# Reshaping an Antibody Interface on a Bacterial Oxidoreductase

The target is a putative oxidoreductase from Pseudomonadota, possibly one domain of the full protein.

Target sequence: MQETKTGGAVVNISSTSAVSGDGPAHYCASKAALMGLTRGMAKELAPQGIRVNTLVPGPTNTPMMQGIPQEWADAIIKGVPMGRMAEPDDIAKVAVFLASDDSGFVTGQNVAVNGGSAFL

Starting design, an antibody Fv (H: heavy chain, L: light chain), each chain numbered sequentially: VH: QVQLQQSDAELVKPGASVKISCKASGYTSTKSKVHWAKQKPEQGLEWIGYIDPSDGSTKYNEKFKGKATLTADKSSSTAYMQLNSLTSEDSAVYFCKRGYLDHWGQGTTLTVSS VL: DIQMTQSPASLSVSVGETVTITCRASENVNNVLAWYQQKQGKSPQLLVYAAIFLVDGVPSRFSGSGSGTQYSLKINSLQSEDFGSYYCQHLKKVPYTFGGGTRLEIK

Every structure and every change in binding described here is the output of a computational model; none has been measured.

## H:Y100→M

Modeling suggests that, upon H:Y100→M, the binder retains its affinity for the target. The comparison is with the starting design, which serves as the first reference. H:Y100 sits in CDR-H3, where its side chain lies against target P69, E71 and W72 while its backbone hydrogen-bonds to E71 and W72. The methionine gives up the contact with E71 but keeps those with P69 and W72, along with both backbone bonds. The pose shifts: L:N30 now meets target M64, and H:D102 no longer sits close to the like-charged E71. Methionine is also large and largely nonpolar, which probably lets it stand in for tyrosine here. The reference is unchanged.

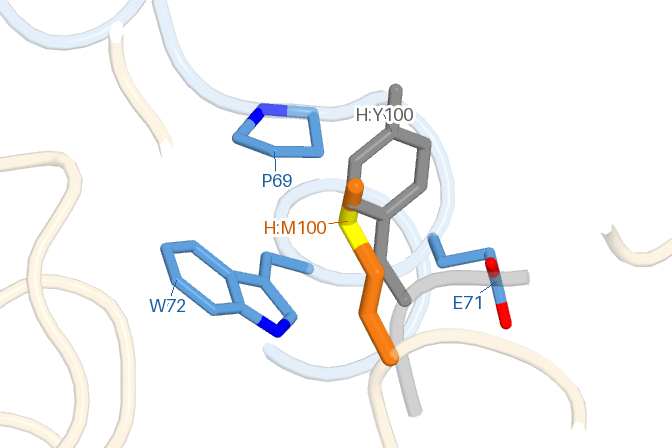
H:Y100→M, with the old side chain in gray, the new one in orange and target residues P69, E71 and W72 in blue. In every panel, a dashed line is a polar contact in that particular model; the text counts only contacts that most of the models share.

## H:G99→K

Following H:G99→K, the complex with the target is predicted to be less stable. H:G99, also in CDR-H3, only grazes target E71 in the reference, and the lysine that replaces it finds no lasting contact at all. Its neighbors rearrange as the pose shifts. H:R98 gains a salt bridge with E71, but H:Y100 loses its backbone hydrogen bond to E71 and H:L101 loses its contact with W72. H:D102 also moves away from the like-charged E71. The new charge pairing apparently does not repay the contacts lost around it. The reference stays as it was.

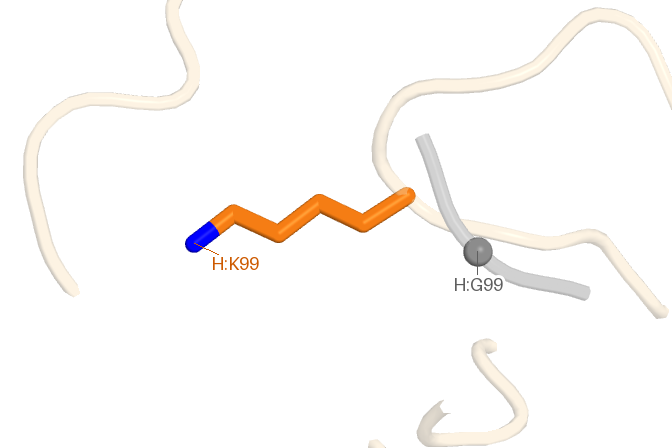
H:G99→K, with the old binder laid onto the new pose; no target residue is close enough to be drawn.

## L:F53→Y

When you put L:F53→Y into the binder, predicted affinity for the target rises. L:F53 belongs to CDR-L2 and rests against target P59, M65 and I76. The tyrosine touches the same three residues, so the contacts do not explain the gain. What can be said is that the aromatic ring is kept and a polar hydroxyl is added, a combination this edge of the interface seems to accept. The mutation is carried forward, and the mutant becomes the new reference.

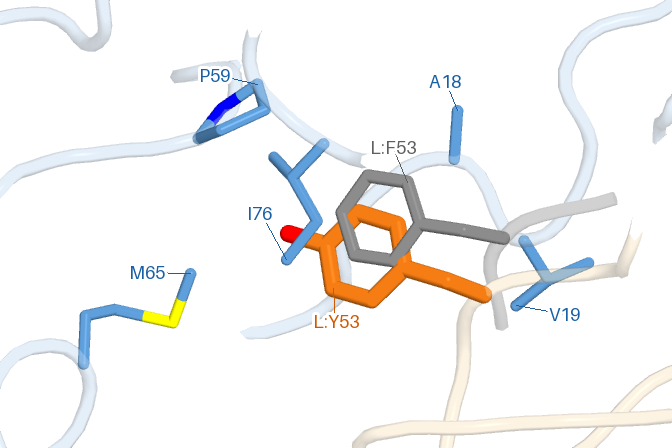
L:F53→Y beside target residues A18, V19, P59, M65 and I76.

## H:Y100→R/L:Y53→H

Carrying H:Y100→R/L:Y53→H, the binder forms a predicted interaction with the target that is far weaker than that of the reference. Before the change, H:Y100 contacts P69, E71 and W72 on the target and L:Y53 contacts P59, M65 and I76. Afterwards the model cannot place the complex reliably, so there are no new contacts to interpret. An arginine near the acidic E71 might look attractive on charge grounds, yet it does not rescue this pair. Because the two mutations arrive together, the loss cannot be assigned to either. Neither is kept.

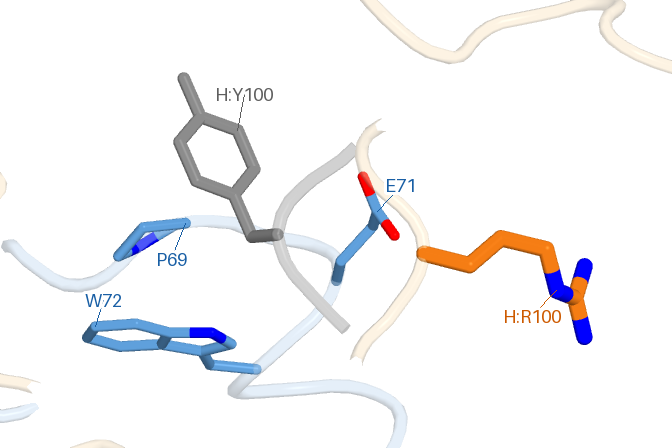
H:Y100→R laid onto the earlier design's pose, with target residues P69, E71 and W72.

## H:S32→Y

Binding affinity following H:S32→Y turns out higher, by the model's estimate. H:S32 lies in CDR-H1 and is only marginally in contact with target E71. The tyrosine makes a proper contact with that residue, and the pose shifts as it does so. The likely reason is size: serine is too small to cover much of E71, whereas tyrosine offers a broad surface. The mutation joins L:Y53 in the new reference.

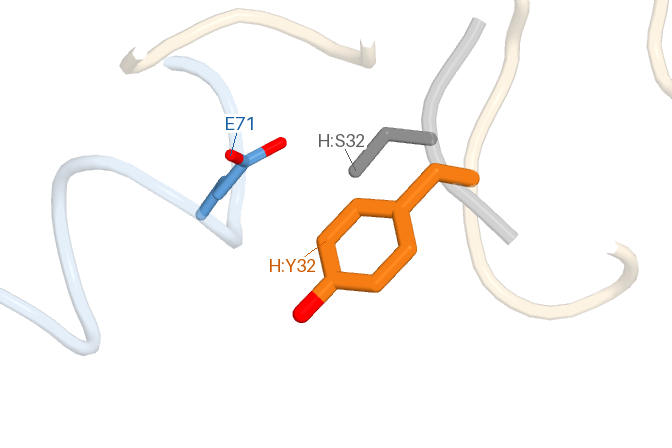
H:S32→Y beside target residue E71.

## L:N30→G/L:L33→F

The binder with L:N30→G/L:L33→F should, according to the model, bind the target more avidly than the reference. Both positions are in CDR-L1, and neither changes its own contacts: residue 30 stays at the margin of target M64, and residue 33 at the margin of W72. The differences appear between them. L:N31 gains a backbone-to-backbone hydrogen bond with M64 and a contact with M65, while L:V32 trades W72 for G67. The mutations may therefore act indirectly, by resettling the loop, though nothing here separates their contributions. Both are carried into the new reference.

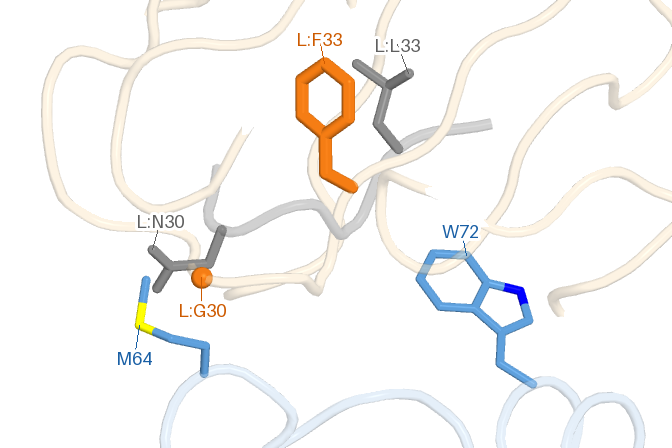
L:N30→G and L:L33→F beside target residues M64 and W72.

## L:A34→S

Modeling suggests that, upon L:A34→S, the binder loses affinity for the target. L:A34, in CDR-L1, lies against target W72, and the serine does the same; L:Y53 even picks up a contact with M65. The contact list thus gives no reason for the loss. One plausible cause is polarity, since serine sets a hydroxyl near the large aromatic W72 where alanine offers only a methyl group. The reference keeps its alanine.

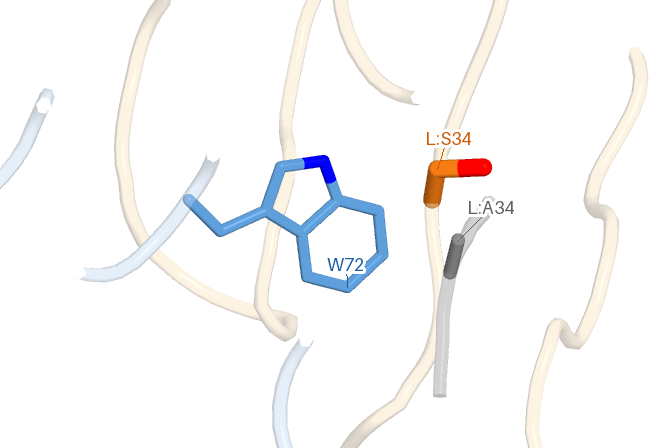
L:A34→S beside target residue W72.

## H:L101→I/L:N28→L

Following H:L101→I/L:N28→L, the complex with the target is predicted to be equally stable. In the reference, H:L101 of CDR-H3 lies at the fringe of target E71, W72 and A75, and L:N28 of CDR-L1 at the fringe of M64. The isoleucine settles more firmly against E71 and W72, and the leucine does likewise against M64. The added contact brings no predicted net gain, and the pairing could hide opposing effects. The reference does not change.

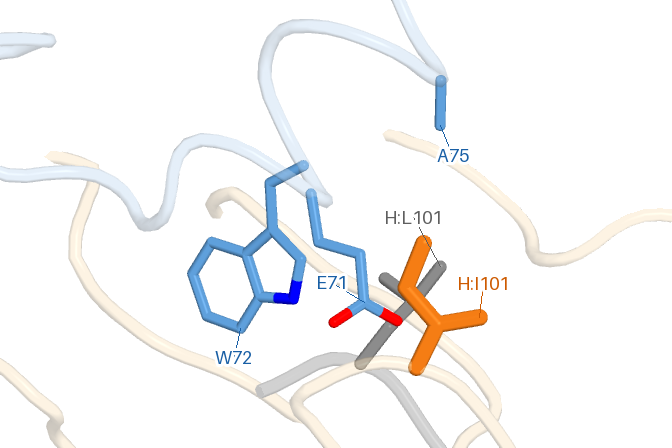
H:L101→I beside target residues E71, W72 and A75.

## L:G30→V/L:F33→V

When you put L:G30→V/L:F33→V into the binder, predicted affinity for the target falls. Both valines remain as peripheral to target M64 and W72 as the residues they replace. Around them, however, L:N31 loses its backbone hydrogen bond with M64 and its contact with M65, and L:V32 swaps G67 for W72. L:I52 and L:Y53 gain contacts with A18. Losing the L:N31 interactions may outweigh those gains, but the two valines cannot be judged separately. The reference retains L:G30 and L:F33.

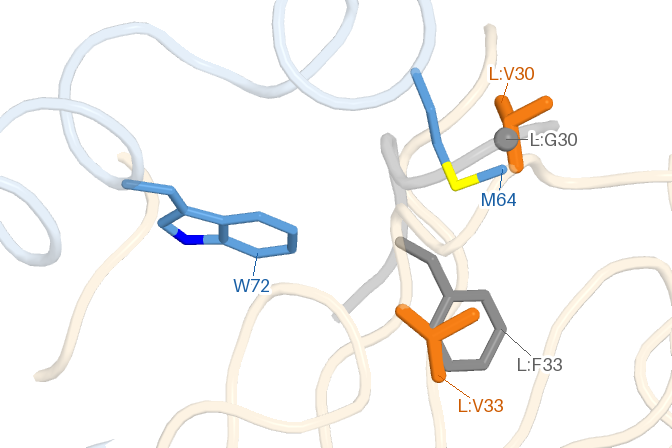
L:G30→V and L:F33→V beside target residues M64 and W72.

## L:Y49→N/L:Y53→Q

Carrying L:Y49→N/L:Y53→Q, the binder forms a predicted interaction with the target that is far weaker than that of the reference. L:Y49 is a framework residue that covers target W72, A75 and I76, and L:Y53 lies against P59 and I76. With both replaced, the model offers no dependable placement of the binder. Removing two aromatic rings from a largely nonpolar patch, and putting polar amides in their place, is a reasonable explanation. The share of each mutation remains unknown, and both tyrosines stay.

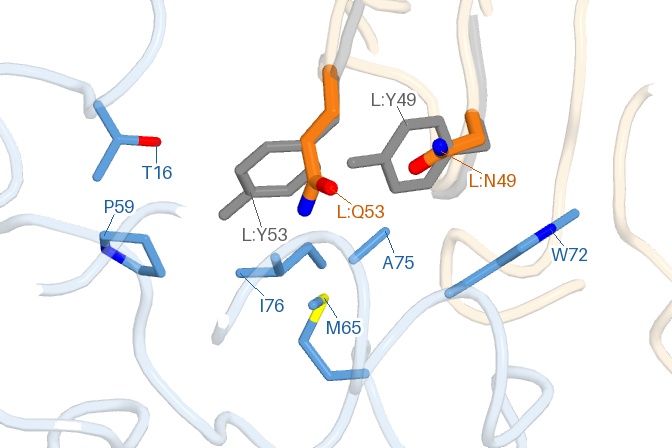
L:Y49→N and L:Y53→Q laid onto the earlier design's pose, with target residues T16, P59, M65, W72, A75 and I76.

## L:F33→P

Binding affinity following L:F33→P turns out far lower in the model. Proline, like phenylalanine, sits only at the margin of target W72, and the one recorded loss is the contact between L:V32 and G67. That seems too little to account for so large a drop, so the contacts leave most of it unexplained. The reference keeps L:F33.

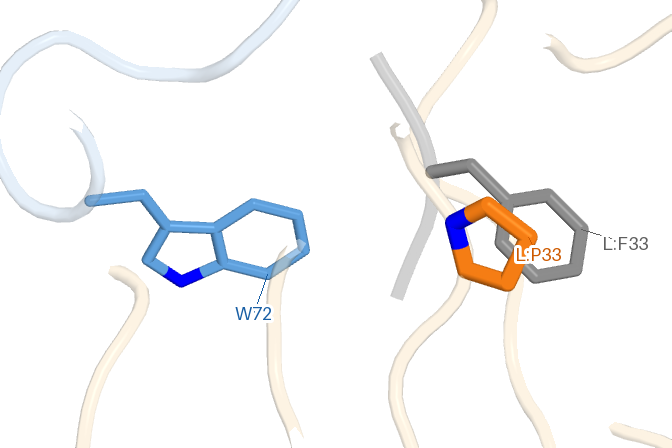
L:F33→P beside target residue W72.

## H:Y100→K/L:N31→M

The binder with H:Y100→K/L:N31→M should, by prediction, bind the target less avidly than the reference. The lysine keeps the contact with target P69 and the backbone hydrogen bonds to E71 and W72, but loses the side-chain contact with E71. The methionine preserves everything L:N31 does: the backbone bond with M64 and the contacts with M64 and M65. The visible loss is therefore at H:100, although the shared trial prevents a firm assignment. Both original residues remain in the reference.

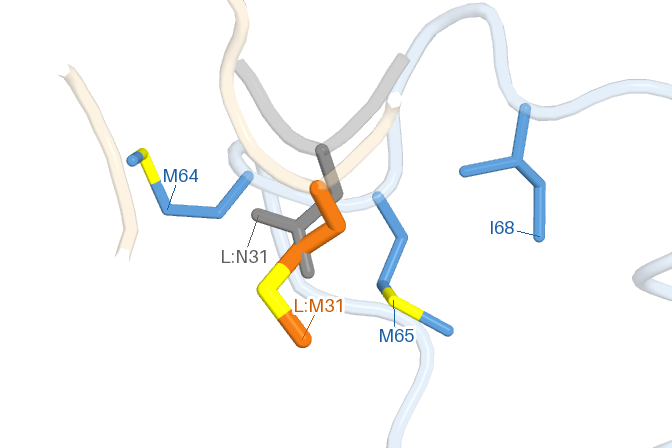
L:N31→M beside target residues M64, M65 and I68.

## L:Y49→M/L:A50→V

Modeling suggests that, upon L:Y49→M/L:A50→V, the binder loses affinity for the target. The methionine still meets target W72 and A75 but no longer reaches I76, while the valine, in CDR-L2, keeps W72 and adds I68. As the pose shifts, L:Y53 gains M65, but L:N31 loses its backbone bond with M64 and its contact with M65, and L:V32 loses G67. Extra bulk at position 50 may disturb the fit, but the loss of the tyrosine is an equally open explanation. Neither mutation is adopted.

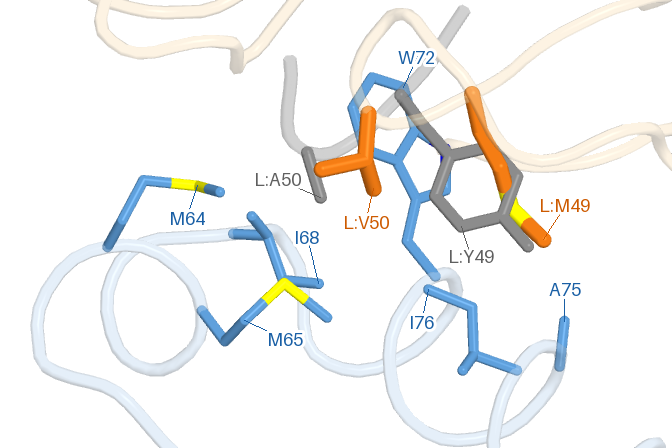
L:Y49→M and L:A50→V beside target residues M64, M65, I68, W72, A75 and I76.

## L:A34→G/L:A50→G

Following L:A34→G/L:A50→G, the complex with the target is predicted to be less stable. Both alanines lie against target W72, and both glycines are left at its margin. The pose shifts, again costing the L:N31 interactions with M64 and M65 and the L:V32 contact with G67, while L:Y53 gains M65. Glycine has no side chain to fill the space beside W72, which probably contributes. The alanines stay.

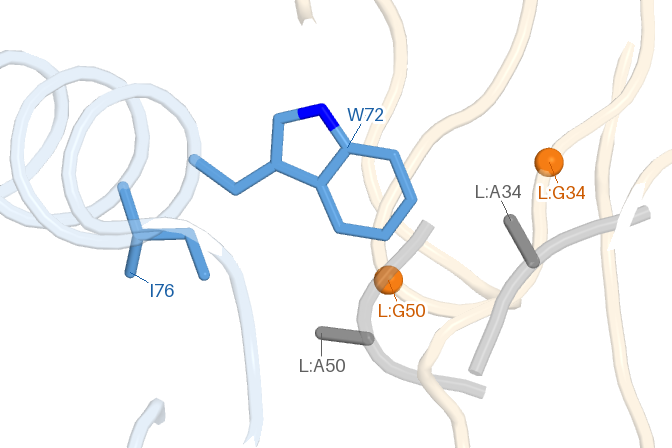
L:A34→G and L:A50→G beside target residues W72 and I76.

## The final design

The best design overall is the reference that has stood since L:N30→G/L:L33→F. It combines those two mutations with L:F53→Y and H:S32→Y, and its predicted binding is far stronger than that of the starting design. The model is moderately confident in its interface.

Final design: VH: QVQLQQSDAELVKPGASVKISCKASGYTSTKYKVHWAKQKPEQGLEWIGYIDPSDGSTKYNEKFKGKATLTADKSSSTAYMQLNSLTSEDSAVYFCKRGYLDHWGQGTTLTVSS VL: DIQMTQSPASLSVSVGETVTITCRASENVGNVFAWYQQKQGKSPQLLVYAAIYLVDGVPSRFSGSGSGTQYSLKINSLQSEDFGSYYCQHLKKVPYTFGGGTRLEIK

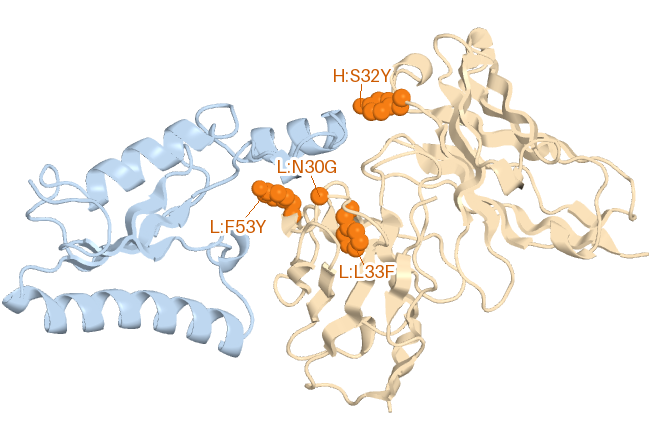
The whole final complex, with the target in pale blue, the binder in pale orange and the side chains that differ from the start as orange spheres.

## What this target wants from a binder

The predictions favor a light chain that surrounds target W72 with small nonpolar and aromatic side chains. Alanine suits L:34: serine alone is predicted to weaken binding, and glycine does no better when paired with a change at L:50. Alanine also looks best at L:50, though valine and glycine were tried there only in pairs. Tyrosine is favored at L:49 and L:53, facing the nonpolar surface around P59, A75 and I76. At L:53 its advantage over phenylalanine is isolated, while the evidence against polar replacements comes from pairs.

In CDR-L1, glycine at L:30 with phenylalanine at L:33 is the favored pair, and proline at L:33 is one to avoid. The backbone bond between L:N31 and M64 accompanies the better designs, and its loss accompanies several weaker ones.

On the heavy chain, tyrosine at H:32 is favored for covering E71. H:100 tolerates methionine, at least in the starting design, whereas arginine and lysine there appear only in weakened pairs. Lysine at H:99 is disfavored on its own. Adding positive charge near the acidic E71 is therefore not a dependable route to stronger predicted binding; broad contact that leaves the surrounding loops in place looks the better guide.